Researcher: The target is toxin RelG from Flavisolibacter ginsenosidimutans: MYKVFVSEKVENEVKKIPIQYAKKIVEKINLLSENPRPYGNNKLSGFDNLYRIRVGIYRIIYTIEDEILTVEVVKVDHRNSAYK

The starting nanobody, numbered sequentially, is: QVQLQESGGGLVQPGGSLRLSCSASGSTSSIYNFGWYRQALGKQRELVANIDSDGSTYYIDSVKGRFTISRDNAKNMVYLQMNSLKPEDTAVYFCNARVIYRGFLPSSRRYWGQGTQVTVSS

A model of the two together, with the target as the first chain:
Amino acid sequence: MYKVFVSEKVENEVKKIPIQYAKKIVEKINLLSENPRPYGNNKLSGFDNLYRIRVGIYRIIYTIEDEILTVEVVKVDHRNSAYK
Amino acid sequence: QVQLQESGGGLVQPGGSLRLSCSASGSTSSIYNFGWYRQALGKQRELVANIDSDGSTYYIDSVKGRFTISRDNAKNMVYLQMNSLKPEDTAVYFCNARVIYRGFLPSSRRYWGQGTQVTVSS
């Protein structure tokens, strides 16, 4: 199983999300420990082993370091640009 | 807050040895693991070795049998003993520490040193 971490920034961002959506985001993050590349994932172009999954109108952006079985969630954001 | 300082880099001939040191200061009791990464000119930073809190180690294949990571928790030091050095090992070597904070989620933060140059050339 993979160890799943989140950044401090992500923890703070999730705390601001309405609870019904935050619970779904947390559930998806936890499932990454069993499968870091679930159905519907997108590997983002580049050098950082960066991946994206969606939860409703939110996106979870994370990295995978397979060598040490580690996932780090680096961003959770909202597709609507008005919140950026 | 954790600060990391690497030392022990330098110029060495092929087949030679170097010992890198990394000194951790600050809130070091919450460090989960340490790693050594390296970045050769024009390349991405890559993992070299990792040591977890239970002392478990990992090495990439190209350094197995030649490099040894170790930690001294009493001194807050991490070491990378590099033997049988090859020109391909030429890179800037970075120490990394992961600190875990318990809360709503298992949050963590990675801290990096400034790096130390290792050059292996004849």

Modeller: Every structure and binding outcome here is computed, and none is measured.

Researcher: What does S107V do in the binder's CDR3?

Modeller: It is predicted to bind better and becomes the incumbent. Serine lies against target V6, E8 and E11 and hydrogen bonds to E11. Valine keeps the packing without that bond, while a few contacts elsewhere lapse, including binder D52's salt bridge to target K3. Its branched, nonpolar side chain may fill the site better and favor an extended backbone.

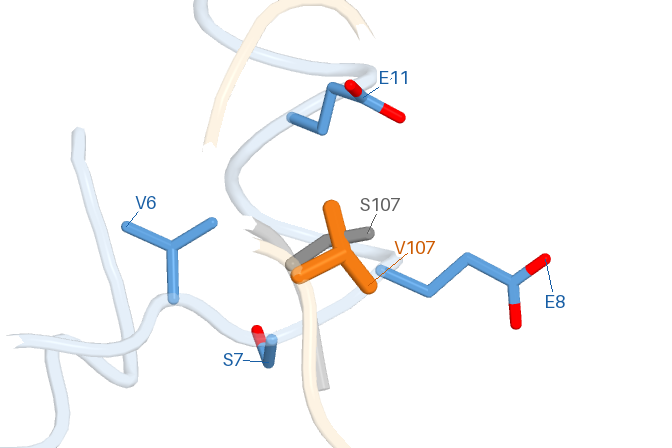
S107V beside target V6, S7, E8 and E11, with the old side chain gray, the new one orange and the target blue. These views use one predicted model apiece and draw its polar contacts as dashes; some don't hold up in repeat predictions, and the text doesn't count them.

Researcher: And P106G, one position earlier?

Modeller: That is a large predicted loss. Proline's backbone hydrogen bonds to the backbone of target V6, in a strand, whereas the glycine design has no reliable placement on the target. Glycine may leave the loop too flexible to hold that pairing.

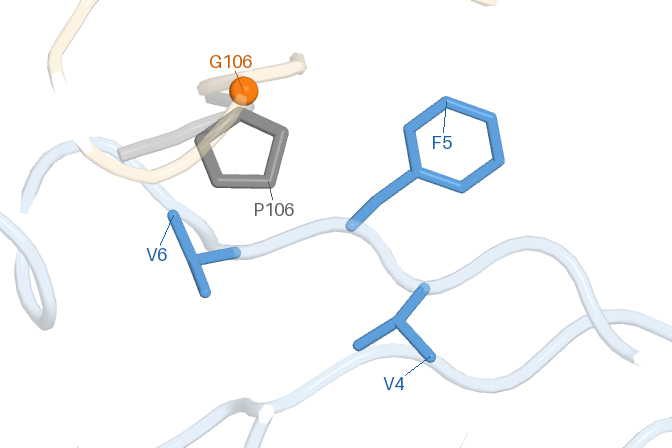
P106G with target V4, F5 and V6.

Researcher: How does P106Y compare?

Modeller: Predicted binding is about unchanged, so proline stays. Tyrosine keeps the backbone bond to target V6 and rests against F5, but its binder neighbors L105 and V107 shed some packing. The gains and losses may cancel.

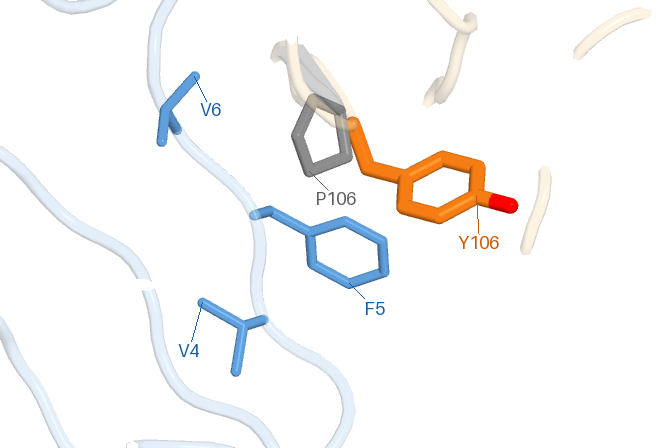
P106Y with target V4, F5 and V6.

Researcher: What about S108R, also in CDR3?

Modeller: It underperforms badly in silico. Serine sits against target F5 and makes a backbone hydrogen bond with V6. With arginine, no dependable complex emerges, perhaps because so long a side chain cannot fit where the backbones meet.

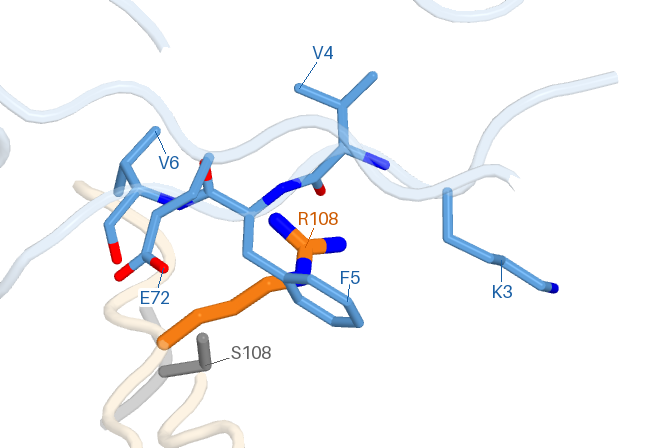
S108R laid onto the earlier design's pose, with target K3, V4, F5, V6 and E72.

Researcher: What happens with I100V, earlier in that loop?

Modeller: It is predicted to improve binding and joins S107V in the incumbent. Both isoleucine and valine touch target F5, a natural partner for a nonpolar side chain. The contacts do not explain the preference for the smaller one.

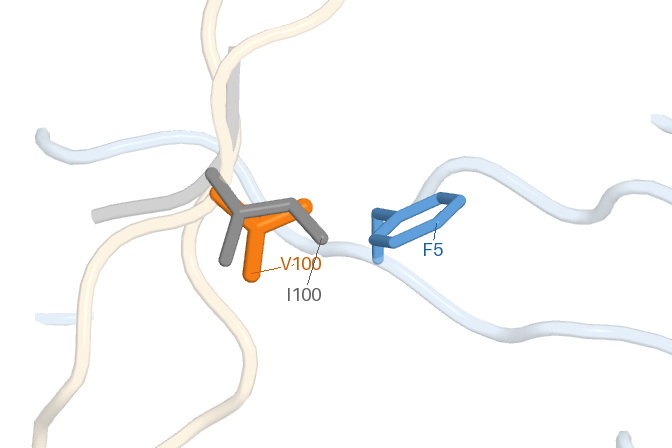
I100V beside target F5.

Researcher: In CDR2, what does D52E do?

Modeller: It makes no real difference in silico and is not kept. Aspartate has no persistent target contact in the incumbent, while the longer glutamate reaches target K3 to form a salt bridge. The cost of shedding water from both charges may offset their attraction.

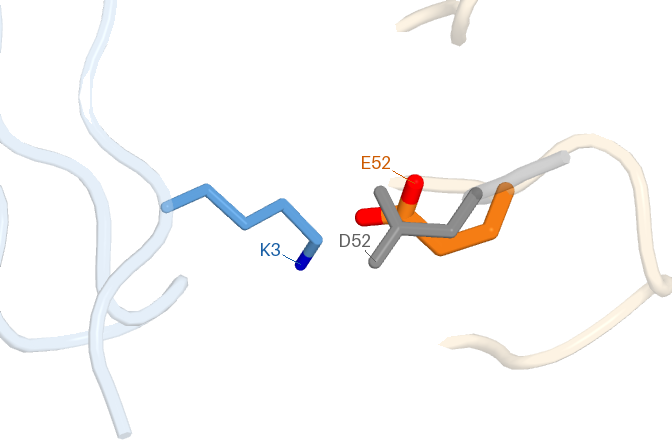
D52E beside target K3.

Researcher: Back in CDR3, how does S108G fare?

Modeller: It is predicted to bind worse. Glycine preserves the backbone bond with target V6 but gives up serine's contact with F5. That suggests a small side chain is useful here, for packing or for restraining the loop.

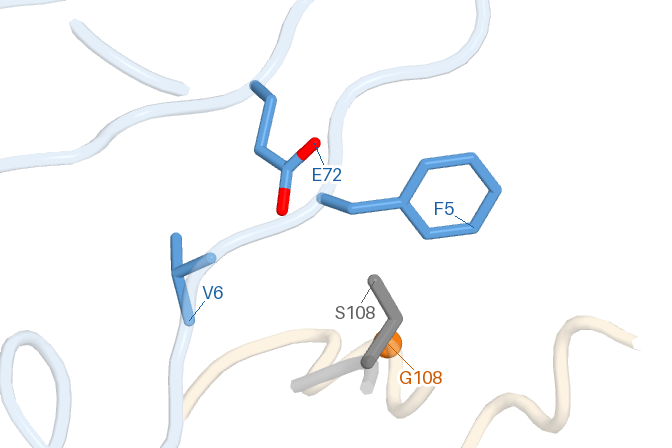
S108G with target F5, V6 and E72.

Researcher: And R98L, near the base of CDR3?

Modeller: The substitution is computed to be highly unfavorable. Arginine lies against target F5 and forms a salt bridge with E72; the leucine design finds no convincing binding position. Leucine can offer a nonpolar surface but no charge, so the pairing with E72 probably matters.

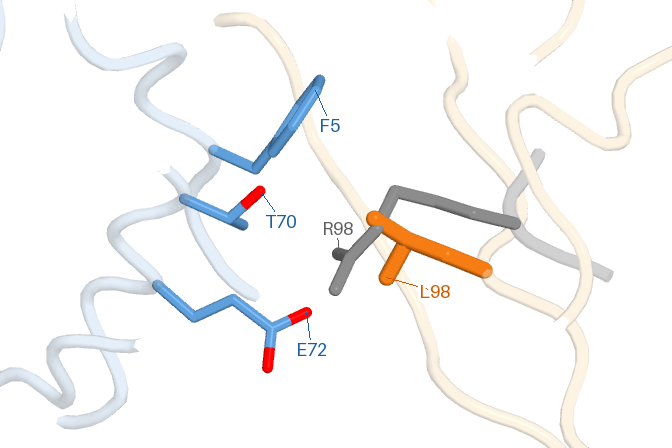
R98L with target F5, T70 and E72.

Researcher: What comes of S108V?

Modeller: It is predicted to impair binding. Valine retains serine's contacts with target F5 and V6 and also touches E72. Binder R98, however, leaves F5 and switches its salt bridge from E72 to E65. The added bulk seems to displace that arginine.

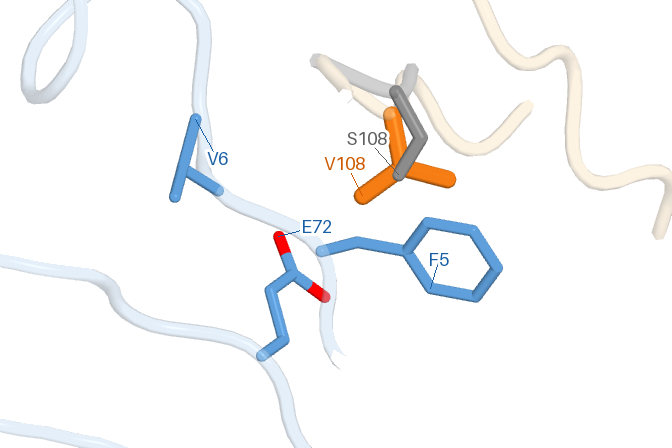
S108V with target F5, V6 and E72.

Researcher: How about V107I?

Modeller: It performs about as well as the incumbent in silico, and valine stays. Isoleucine still meets target E8 and E11 but loses V6. Binder L105 also loses some packing, while framework Y37 and L47 gain some against target E65 and E67, so the interface appears to shift without improving.

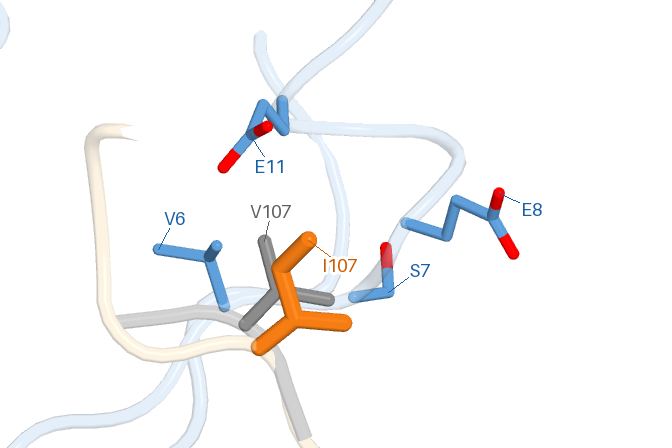
V107I with target V6, S7, E8 and E11.

Researcher: And its isomer, V107L?

Modeller: That design is predicted to bind far worse. Leucine keeps target E8 and E11 and trades V6 for S7, a modest change that hardly explains the outcome. Unlike valine and isoleucine, it does not branch at the beta carbon, next to the backbone, and that shape may matter here.

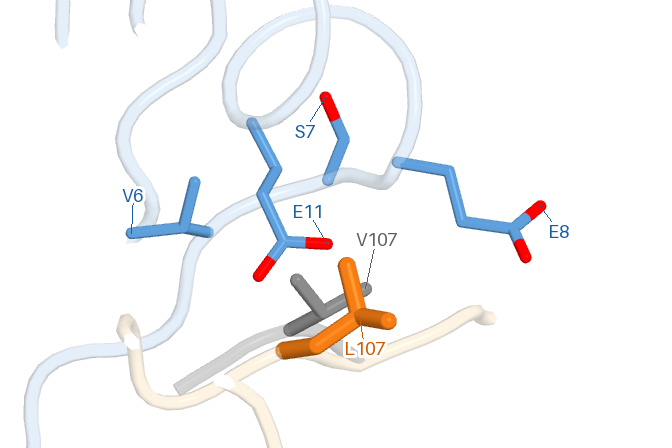
V107L with target V6, S7, E8 and E11.

Researcher: What does D54S do in CDR2?

Modeller: Predicted binding hardly moves, and aspartate remains. Neither residue makes lasting contact with the target, which probably explains why removing the charge matters so little.

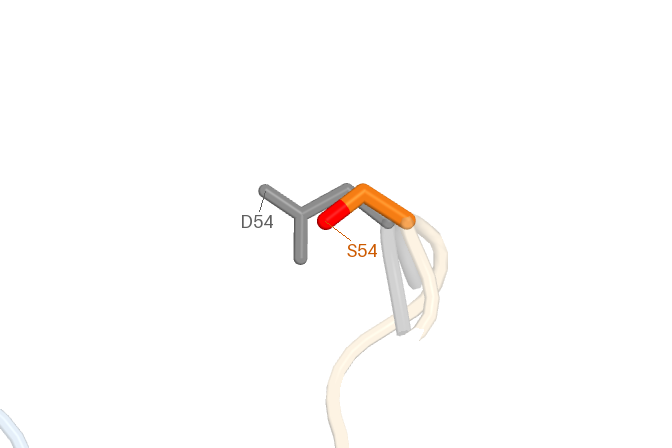
D54S, with no target residue close enough to be drawn.

Researcher: What about Y58L, further along CDR2?

Modeller: It is computed to be roughly neutral and is set aside. Tyrosine covers target E67 and I68, in a loop, while leucine touches only I68. Binder L47 now reaches both and Y37 rests against target E65, possibly making up for the missing ring.

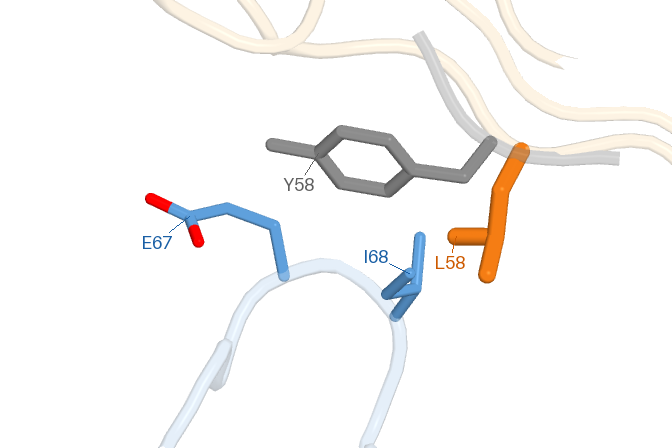
Y58L beside target E67 and I68.

Researcher: And N50S, at the start of CDR2?

Modeller: It underperforms the incumbent in silico. Asparagine sits against target I68, which the shorter serine only grazes. This position seems to need enough reach to cover that nonpolar side chain.

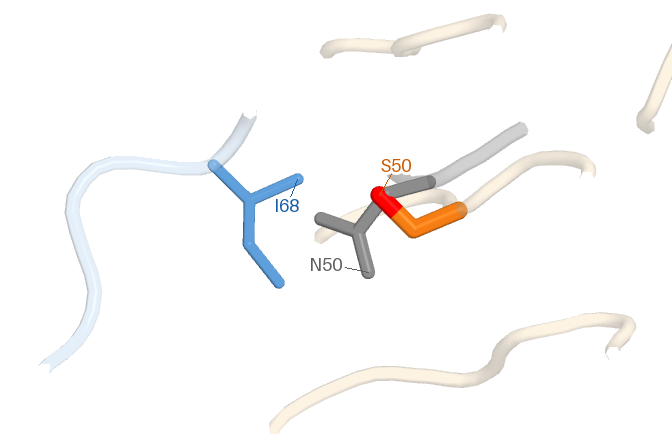
N50S beside target I68.

Researcher: How does V107A do?

Modeller: It brings a large predicted loss. Of valine's target partners V6, E8 and E11, alanine keeps only E11, although binder Y101 regains contact with E8. A methyl group probably underfills the site, and like leucine, alanine lacks the beta branch.

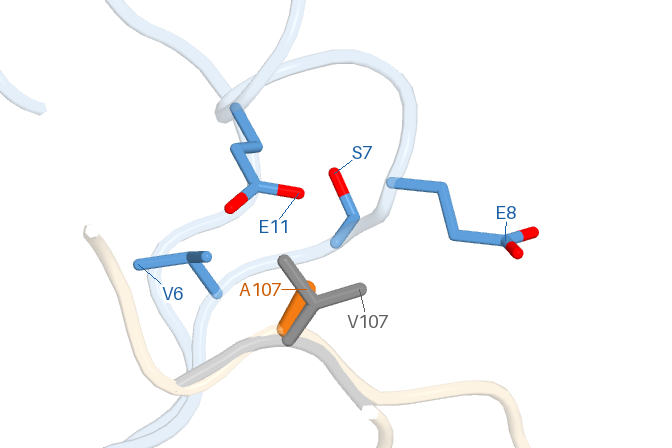
V107A with target V6, S7, E8 and E11.

Researcher: What happens with P106I?

Modeller: It outperforms the incumbent in silico and is carried forward. In this background, proline and isoleucine both touch target F5 and pair with the backbone of V6. Binder Y101 gains a hydrogen bond to target E8, while F104 and L105 lose some packing on the target's helix. Isoleucine's liking for extended backbones may help, though the contacts do not settle it.

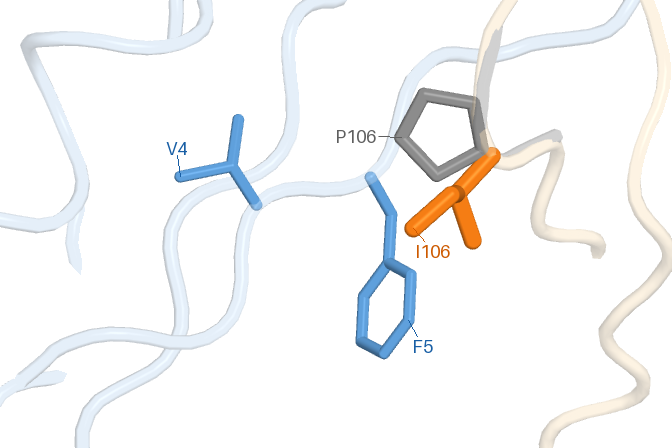
P106I with target V4 and F5.

Researcher: And Y58V in CDR2?

Modeller: This is a predicted gain, and it enters the incumbent. Valine keeps tyrosine's contacts with target E67 and I68, where leucine held only I68. Binder L47 also reaches E67, and F104 recovers its packing on target E11. A compact side chain may let the binder settle against this loop more comfortably.

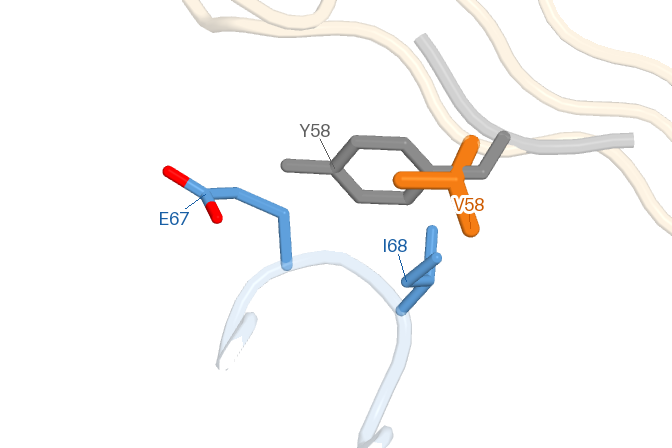
Y58V beside target E67 and I68.

Researcher: What does R102P do in CDR3?

Modeller: Predicted binding stays about level, so arginine is retained. Neither residue holds a stable contact with the target. With proline, binder Y101 loses its hydrogen bond to target E8, and F104 and L105 lose their backbone bonds to E11, which suggests these bonds are not essential in this design.

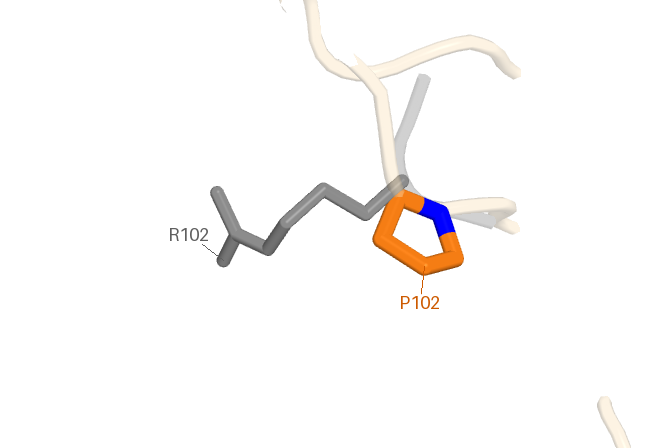
R102P, with no target residue near enough to be drawn.

Researcher: And S108K?

Modeller: It is predicted to impair binding severely. In place of serine's fit against target F5 and V6, there is no trustworthy bound arrangement at all. As with arginine, a long, positive side chain probably crowds the site, despite the acidic target E72 nearby.

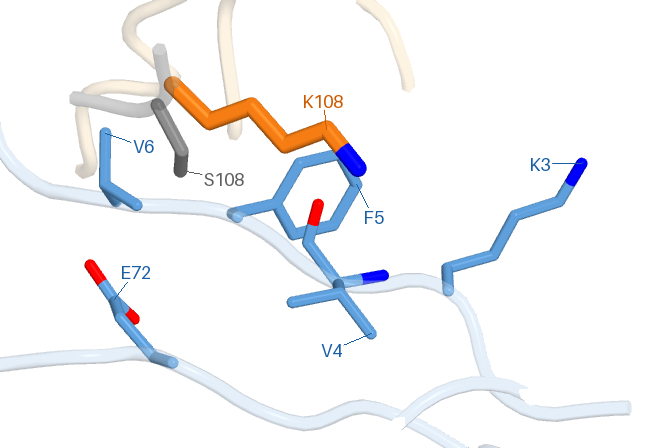
S108K laid onto the earlier design's pose, with target K3, V4, F5, V6 and E72.

Researcher: Which design is best overall?

Modeller: The one carrying Y58V/I100V/P106I/S107V. It is predicted to bind far better than the start, with a confidently modelled interface. Its sequence is: QVQLQESGGGLVQPGGSLRLSCSASGSTSSIYNFGWYRQALGKQRELVANIDSDGSTVYIDSVKGRFTISRDNAKNMVYLQMNSLKPEDTAVYFCNARVVYRGFLIVSRRYWGQGTQVTVSS

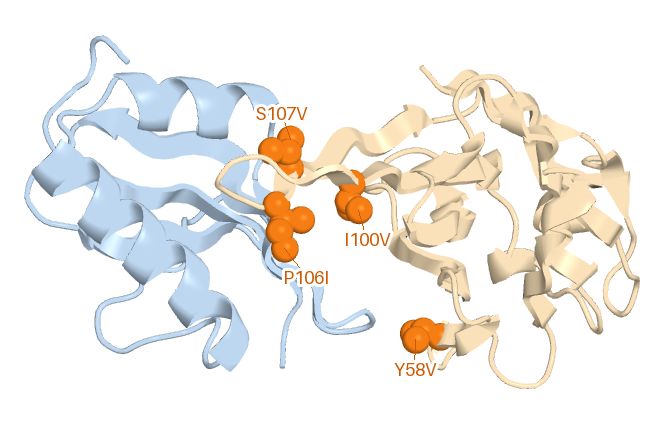
The whole final complex, with the target pale blue, the binder pale orange and the side chains that differ from the start as orange spheres.

Researcher: What does this target want from a binder?

Modeller: The predictions favor a CDR3 that runs along the target's F5 and V6 strand, with binder positions 106 and 108 bonding to the backbone of V6. They prefer compact, beta-branched, nonpolar side chains around it: valine at 100, isoleucine at 106, and valine or isoleucine at 107. Serine at 108 beats every smaller or larger replacement tried, and arginine at 98 appears important for bridging target F5 and E72. Against the target's E67 and I68 loop, they favor binder V58 and N50.

Binder F104 and L105 supply nonpolar packing around target V26, and R109 and R110 pair with target E8 and E65, but these positions are never varied, so their needs are untested. The predictions argue against glycine at 106, alanine or leucine at 107, long basic side chains at 108, leucine at 98 and shortening 50 to serine. The substitutions tried at 52, 54 and 102 offer no predicted benefit, even where one adds a salt bridge.